The target was a bacterial glutamyl-tRNA amidotransferase, in a sequence that may cover only one domain. The site was a largely helical surface where leucine and methionine side chains lie among lysines and arginines.

Target sequence: MSLQEQISAALKDAMRARDEVKMSTLRLVLTAIKKREKEARSLLEDQEVISVITTQIKQRRESIEQYRQAGREDLAQTEESELQILQGYMPEQVSEEEISNTLDEIIAEVGAASMKDMGTVMKAAMAKLAGKAEGGAINAMVKEKLSS

Starting minibinder, 74 residues: MSLLEEYLEIIKKVKDPKSAEEAIDELIDFYVENMDEDPELDIIILQALNLSEDNPDPLKFLEDLYKELEKKVQ

Computed backbone of the complex, before any changes:
Amino acid sequence: MSLQEQISAALKDAMRARDEVKMSTLRLVLTAIKKREKEARSLLEDQEVISVITTQIKQRRESIEQYRQAGREDLAQTEESELQILQGYMPEQVSEEEISNTLDEIIAEVGAASMKDMGTVMKAAMAKLAGKAEGGAINAMVKEKLSS
Amino acid sequence: MSLLEEYLEIIKKVKDPKSAEEAIDELIDFYVENMDEDPELDIIILQALNLSEDNPDPLKFLEDLYKELEKKVQ
Repeated sequence: MSLQEQISAALKDAMRARDEVKMSTLRLVLTAIKKREKEARSLLEDQEVISVITTQIKQRRESIEQYRQAGREDLAQTEESELQILQGYMPEQVSEEEISNTLDEIIAEVGAASMKDMGTVMKAAMAKLAGKAEGGAINAMVKEKLSS
Repeated sequence: MSLLEEYLEIIKKVKDPKSAEEAIDELIDFYVENMDEDPELDIIILQALNLSEDNPDPLKFLEDLYKELEKKVQ
């Protein structure tokens, strides 16, 4: 079942349960997906749906900051609830420890010893960790491991 | 048949509380599959579904929705 199909089914379930926060959150995601499909004249693949969700997560974080600066904790808490719902549709993220262990294995496997090997290590790391960890976090760890 | 006419047809099937619950499920499915086609209808459907949070009578809920949708028929 595609990610879009999962979100559509979850919206139906939220409506049956009268979960207003989840209904509102998932409606906005589906609206953004449908808009992008009309523009592309094709259905979105799961990675494109993840891109839509990532954008909405960023918007929620910005709104939370603004509401808290304005003393509106009630509105910030609503946005946090929406943020948590959106995060549930992101690929499972691996821990910093798991990233570190995976990078140690890659470095040993390719025989990397220095920053000269950065490109080779990064290529292998992205292949194994794509969607499970942020590229910036991977890059920083590889740099640290190869620099010492 | 227009989206409005299809919504009305779903509600017209209702005769008792069991068929009312079935119609509500069908309305939800139809809305999700056709959302953003007619924003004015979307608002009416969502407002009706949201007003049901206090454990409402499903027959009264659908009667009120039918009246609201009928106002849009020309």

All structures and outcomes here were computed, so even the plausible ones remain predictions untested by experiment. Each design was made from, and compared with, the best so far, called the incumbent. Swapped residues always belong to the binder.

The first design made the swaps I28→V and D29→T in helix 2. I28 had packed against target K12, M15 and R16, and D29 had formed a salt bridge with R16. The pair was predicted to weaken binding. Neither new residue reached R16, and binder E33 lost its bridge to target K12, suggesting that this basic patch favors longer side chains and negative charge.

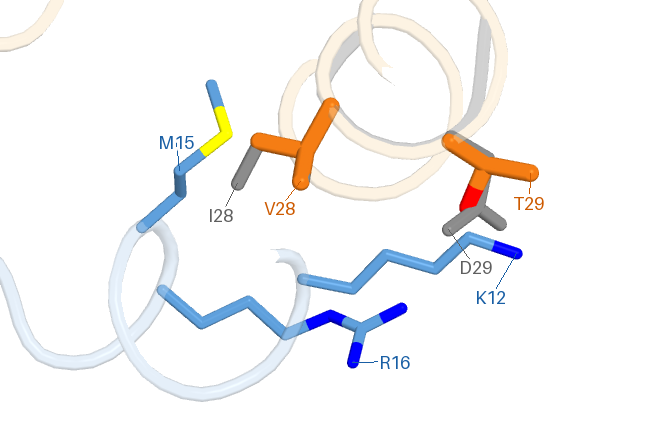
I28→V and D29→T beside target K12, M15 and R16, with old side chains gray, new ones orange and target residues blue. These views use one predicted model apiece and draw its polar contacts as dashes; only those that persist from model to model count as bonds in the text.

In helix 3, N50→F replaced a residue that grazed target E20 and M23, and S52→Y one that hydrogen-bonded to target R18. The design ranked about level, and the incumbent stayed. F50 packed against E20 and M23, but Y52 gave up the hydrogen bond, so gain and loss may have cancelled.

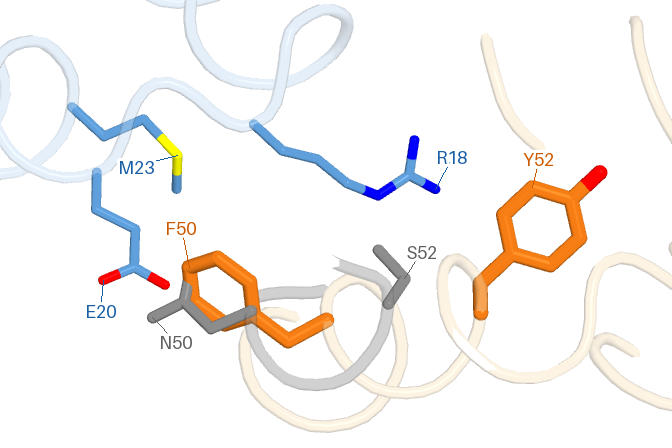
N50→F and S52→Y near target R18, E20 and M23.

Two loop swaps followed, M35→V and P56→K. M35 had lain against target R27, L30 and K34, while P56 had no stable contact. This was a better predicted binder and became the incumbent. V35 sat on target L30 and T31, K56 made no lasting contact, and binder D36 gained a salt bridge and backbone hydrogen bond to target K38. The compact valine may have reseated the loop, though neither swap was tested alone.

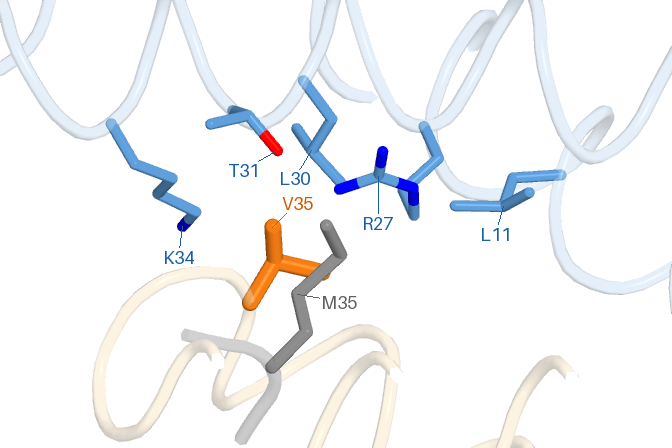
M35→V near target R27, L30, T31 and K34.

The same loop received D36→L and E37→D. D36 had touched target T31 and K35 and bonded to K38, which E37 only brushed. The result was far inferior by the score. L36 rested on target K34 and D37 took over the K38 bridge, but binder V35, L46 and L49 lost their packing on target L30, M23 and M15, respectively. A bulky hydrophobe here may have displaced the wider interface.

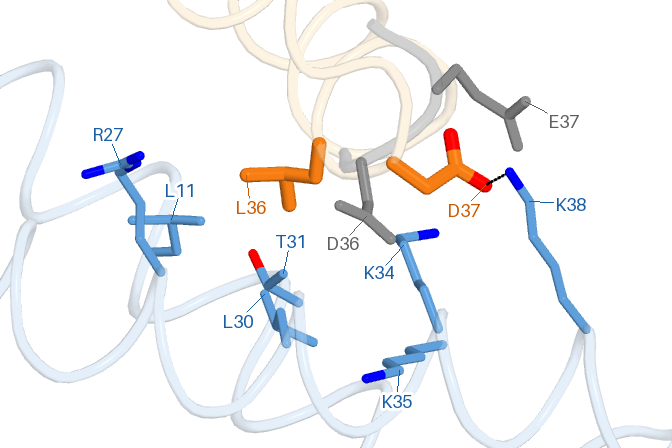
D36→L and E37→D near target T31, K34, K35 and K38.

I28→H altered the residue lying across target K12, M15 and R16, and E53→D one at the fringe of target R18. By the model, this design was much less likely to bind, and it could not be placed reliably. A polar ring probably suits the methionine and neighboring side-chain stems poorly, although D53 may have contributed.

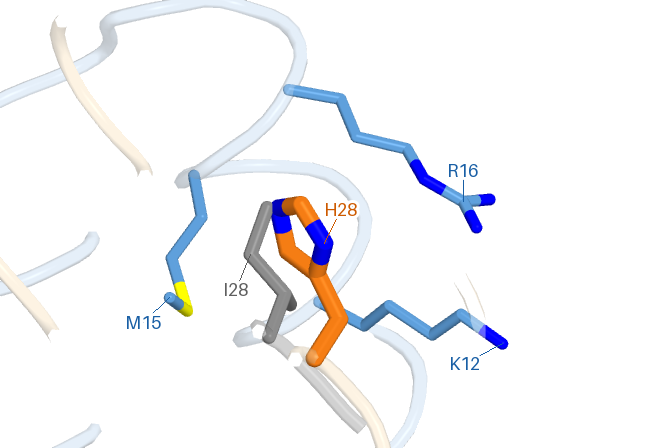
I28→H beside target K12, M15 and R16.

Another design combined I28→V, D36→T, E37→K and L49→I. These changed the contact with target K12, M15 and R16, both loop residues near target K38, and a leucine lying on target M15 and R18. It ranked far lower, with no dependable binding mode. Altering two M15 contacts while removing acids near a lysine offered several possible causes.

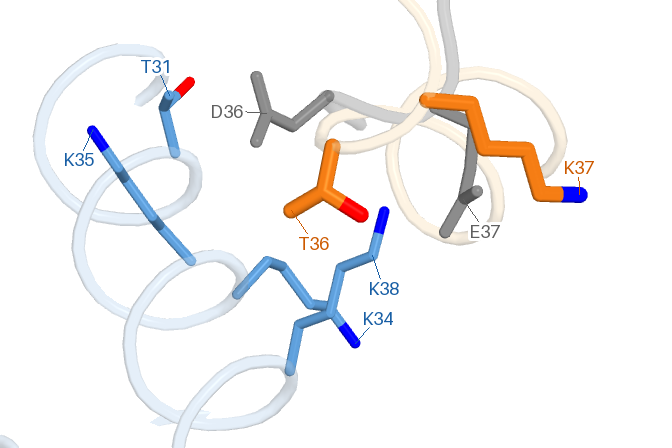
D36→T and E37→K near target T31, K35 and K38.

D29→P, V32→A, V35→A and E53→D came together. D29 had bridged target K12 and R16, V32 had packed on target S8, L11 and K12, V35 had covered L30 and T31, and E53 had skimmed R18. Predicted binding weakened sharply, and the complex was uncertain. Proline could disrupt helix 2, while the alanines would bury less hydrophobic surface.

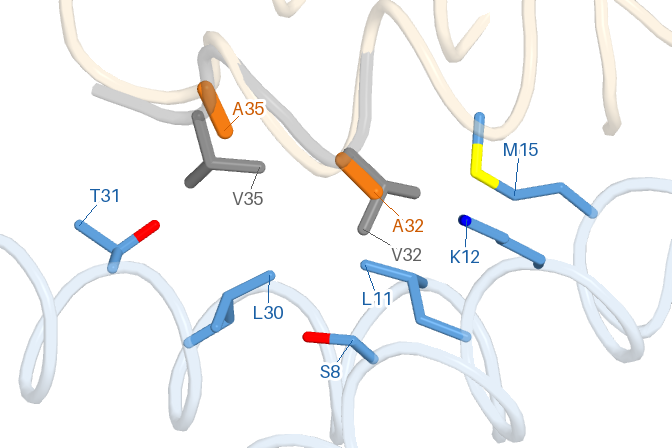
V32→A and V35→A, overlaid on the earlier pose, near target L11, K12 and L30.

Y31→H changed a ring resting on target M15 and R27, and N55→L a loop residue hydrogen-bonded to target R18. The design was a poorer predicted binder. H31 kept only M15, L55 merely packed against R18, and binder S52 lost its own R18 bond. Reduced ring coverage and the missing hydrogen bonds could both have mattered.

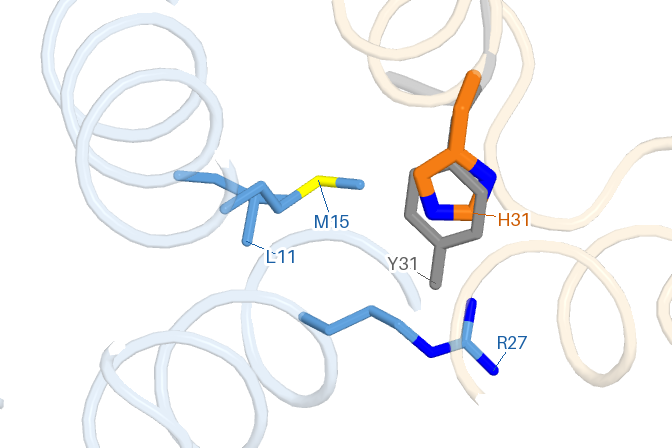
Y31→H beside target L11, M15 and R27.

Y31→L and V32→N changed adjacent helix 2 residues, the first touching target M15 and R27, the second S8, L11 and K12. The ranking fell steeply, and the model found no trustworthy arrangement. A polar amide against L11 was a plausible cause, as was losing the aromatic ring.

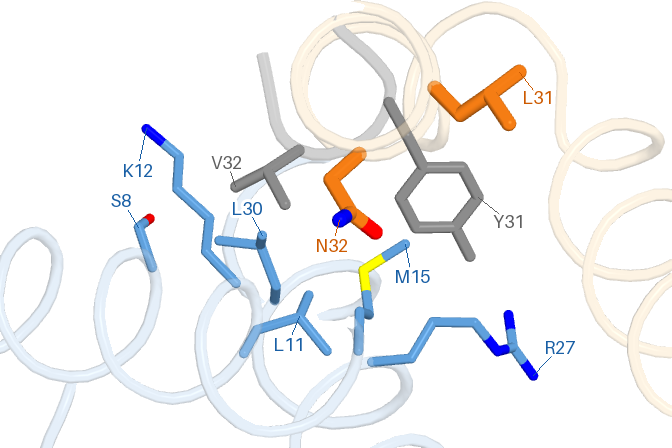
V32→N and Y31→L, overlaid on the earlier pose, near target L11, M15 and R27.

P17→K and D42→A changed residues without persistent contacts. They came with V35→I, over target L30 and T31, and S52→D, at the hydrogen bond to target R18. Predicted binding was essentially unchanged, so the incumbent remained. I35 packed on target R27 and L30, and D52 formed a salt bridge with R18, apparently preserving both roles.

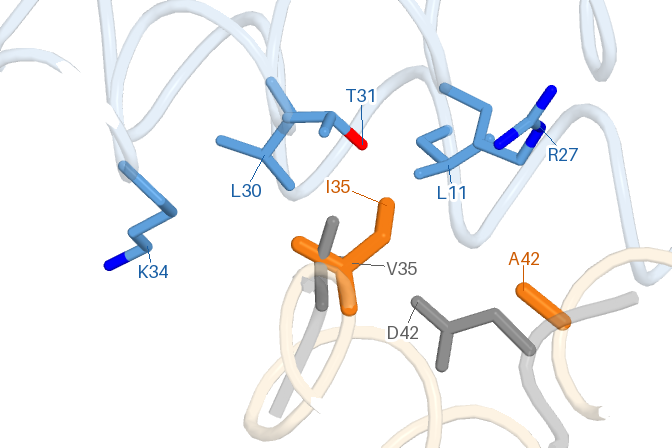
V35→I and D42→A near target R27, L30 and T31.

V32→H and S52→Y replaced the valine against target S8, L11 and K12 and the serine bonded to target R18. This was a much poorer predicted binder, lacking a reliable pose. Since Y52 had been tolerated in an earlier combination, suspicion fell on histidine, probably too large and polar for the valine's place.

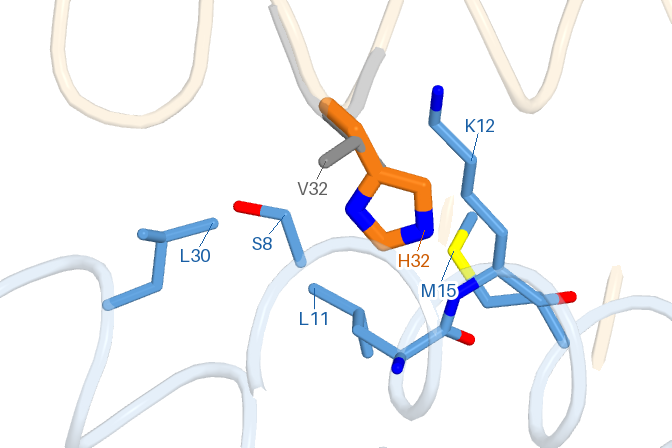
V32→H, overlaid on the earlier pose, near target S8, L11 and K12.

The swaps V32→E, V35→S, S52→D and D57→V involved the valines on target L11 and L30, the serine at target R18, and a loop residue with no regular partner. The design ranked far below the incumbent and could not be docked with confidence. D52 had been tolerated before, so the likelier problem was facing two leucines with polar groups.

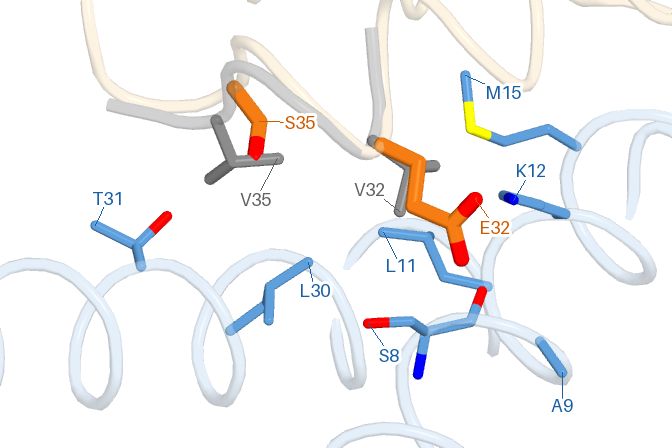
V32→E and V35→S, overlaid on the earlier pose, near target L11, K12 and L30.

In helix 3, N50→V changed a residue against target E20, and E53→K one that scarcely reached target R18. The pair was predicted to strengthen binding and became the incumbent. V50 kept the E20 contact, K53 packed along R18, and binder L49 gained target M23, although the loop around V35 shed some contacts. Better nonpolar packing may explain the gain, since charge alone would not favor lysine beside arginine.

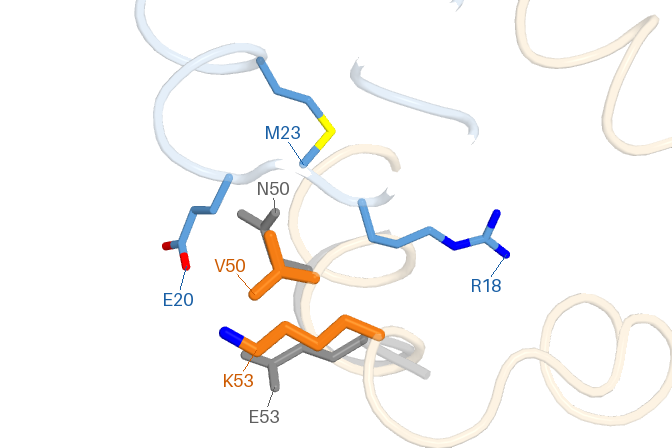
N50→V and E53→K near target R18, E20 and M23.

D29→E lengthened the acid bridging target K12 and R16, while L46→Y enlarged a residue on target R27. The score hardly distinguished this design from the incumbent, which stayed. E29 kept both bridges, and Y46 added target M23 and a hydrogen bond to the backbone of target S24. Binder L49 lost its packing on R18 and M23, perhaps offsetting the gain.

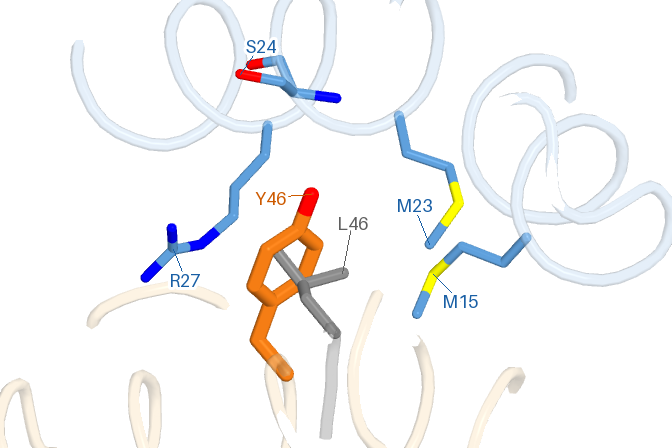
L46→Y near target M23, S24 and R27.

E33→W, V35→Y, L46→W and L49→D were then combined. E33 had brushed target K34, V35 had packed on L30 and K34, L46 on R27, and L49 on M15, R18 and M23. The model judged binding far less likely and gave no credible placement. Three large rings may have crowded the interface, and aspartate would put a charge between two methionines.

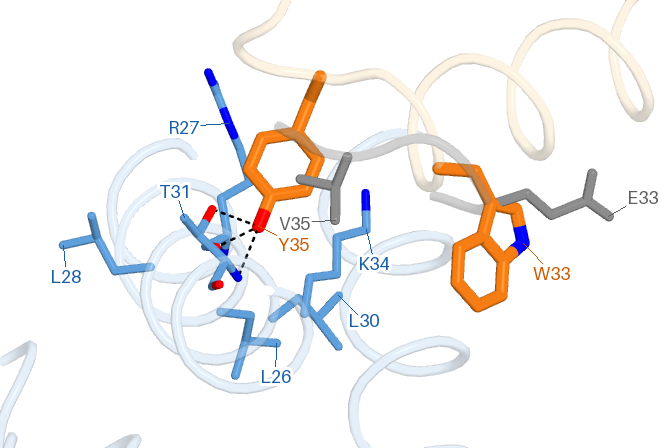
V35→Y and E33→W near target L30, T31 and K34.

The next design carried E33→S, I45→T, V50→A and F61→N. V50 had packed on target E20, while E33, I45 and F61 had only grazed target K34, M15 and R18, respectively. It was inferior by the score. T45 still grazed M15, but the other three made no sustained contact. Lost peripheral packing could account for this, as could a less stable binder core.

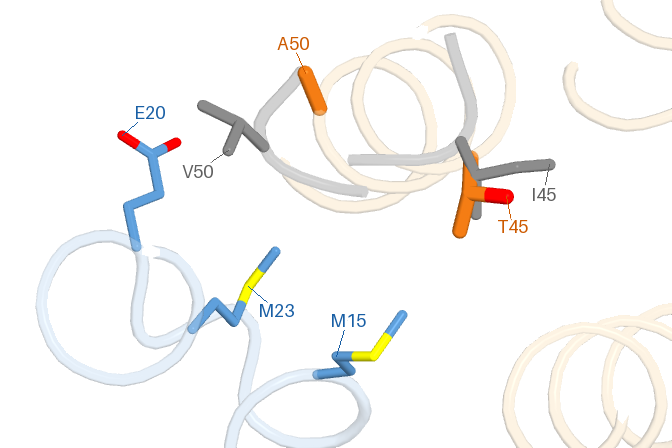
V50→A and I45→T near target M15, E20 and M23.

L46→F and L49→A changed the leucine on target R27 and the one spanning target M15, R18 and M23. The design was a comparable predicted binder and was not kept. F46 spread over target M23, S24 and R27, whereas A49 made only glancing contacts. The larger residue may have compensated for the smaller.

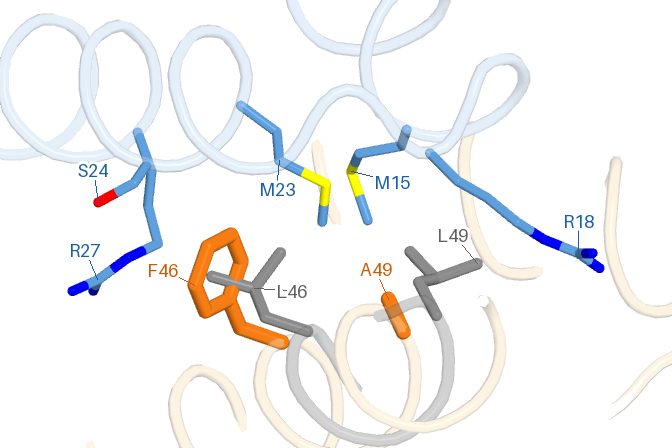
L46→F and L49→A near target M15, M23, S24 and R27.

Y31→F and D36→G changed residues on target M15 and T31, respectively, while P39→E and I43→L changed helix 3 positions with no consistent contact. This design ranked higher and became the incumbent. F31 packed on target M15 and R27, E39 formed a salt bridge with R27, and binder L46 gained target M23, while G36 and L43 touched the target only lightly. Closer packing around R27 probably helped, but no swap could be credited alone.

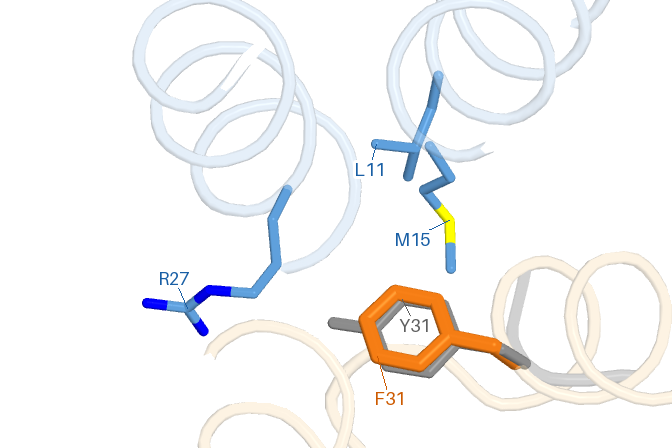
Y31→F beside target L11, M15 and R27.

E39→K reversed the charge bridging target R27, and S52→T altered the hydrogen-bond partner of target R18. Predicted binding barely moved, and the incumbent stood. T52 kept the bond. K39 hardly reached R27, but binder D42 formed a bridge to it, suggesting that either position could supply the acid.

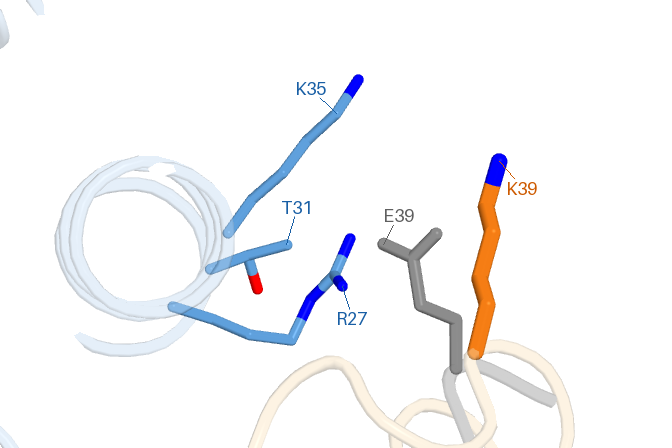
E39→K near target R27, T31 and K35.

The best design overall carried Y31→F, M35→V, D36→G, P39→E, I43→L, N50→V, E53→K and P56→K. It ranked far above the start and had a confidently modelled interface.

Final sequence: MSLLEEYLEIIKKVKDPKSAEEAIDELIDFFVENVGEDEELDLIILQALVLSKDNKDPLKFLEDLYKELEKKVQ

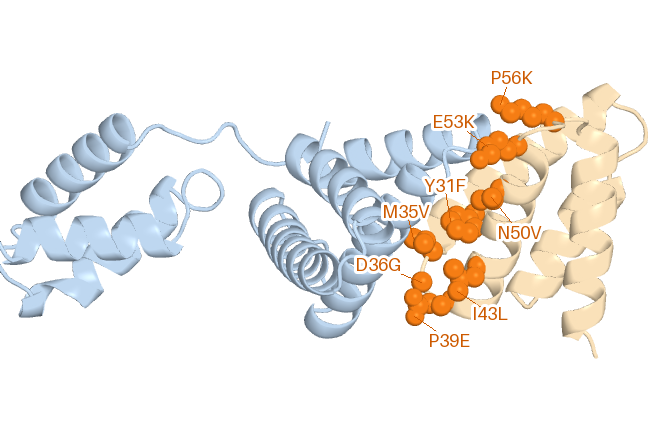
The final complex, with the target pale blue, the binder pale orange and side chains changed from the start as orange spheres.

The predictions favored a hydrophobic center: binder I28 across target K12, M15 and R16, F31 on target M15 and R27, V32 against target L11, and valine or isoleucine at 35 on target L30. Binder L46 and L49 covered target M15 and M23. Position 46 also accepted phenylalanine or tyrosine, and alanine at 49 was tolerated alongside F46.

Around that center, the model favored acids at binder 25 and 29 facing target R16 and K12, and one at 39 or 42 facing target R27. Serine, threonine or aspartate at 52 could engage target R18, with V50 and K53 packing nearby. The predictions argued against shrinking I28, replacing V32, putting polar residues at 28 or 35, leucine at 36, proline within helix 2, or a charge at 49. Each of those warnings came from combined swaps, so the individual causes remain inferences.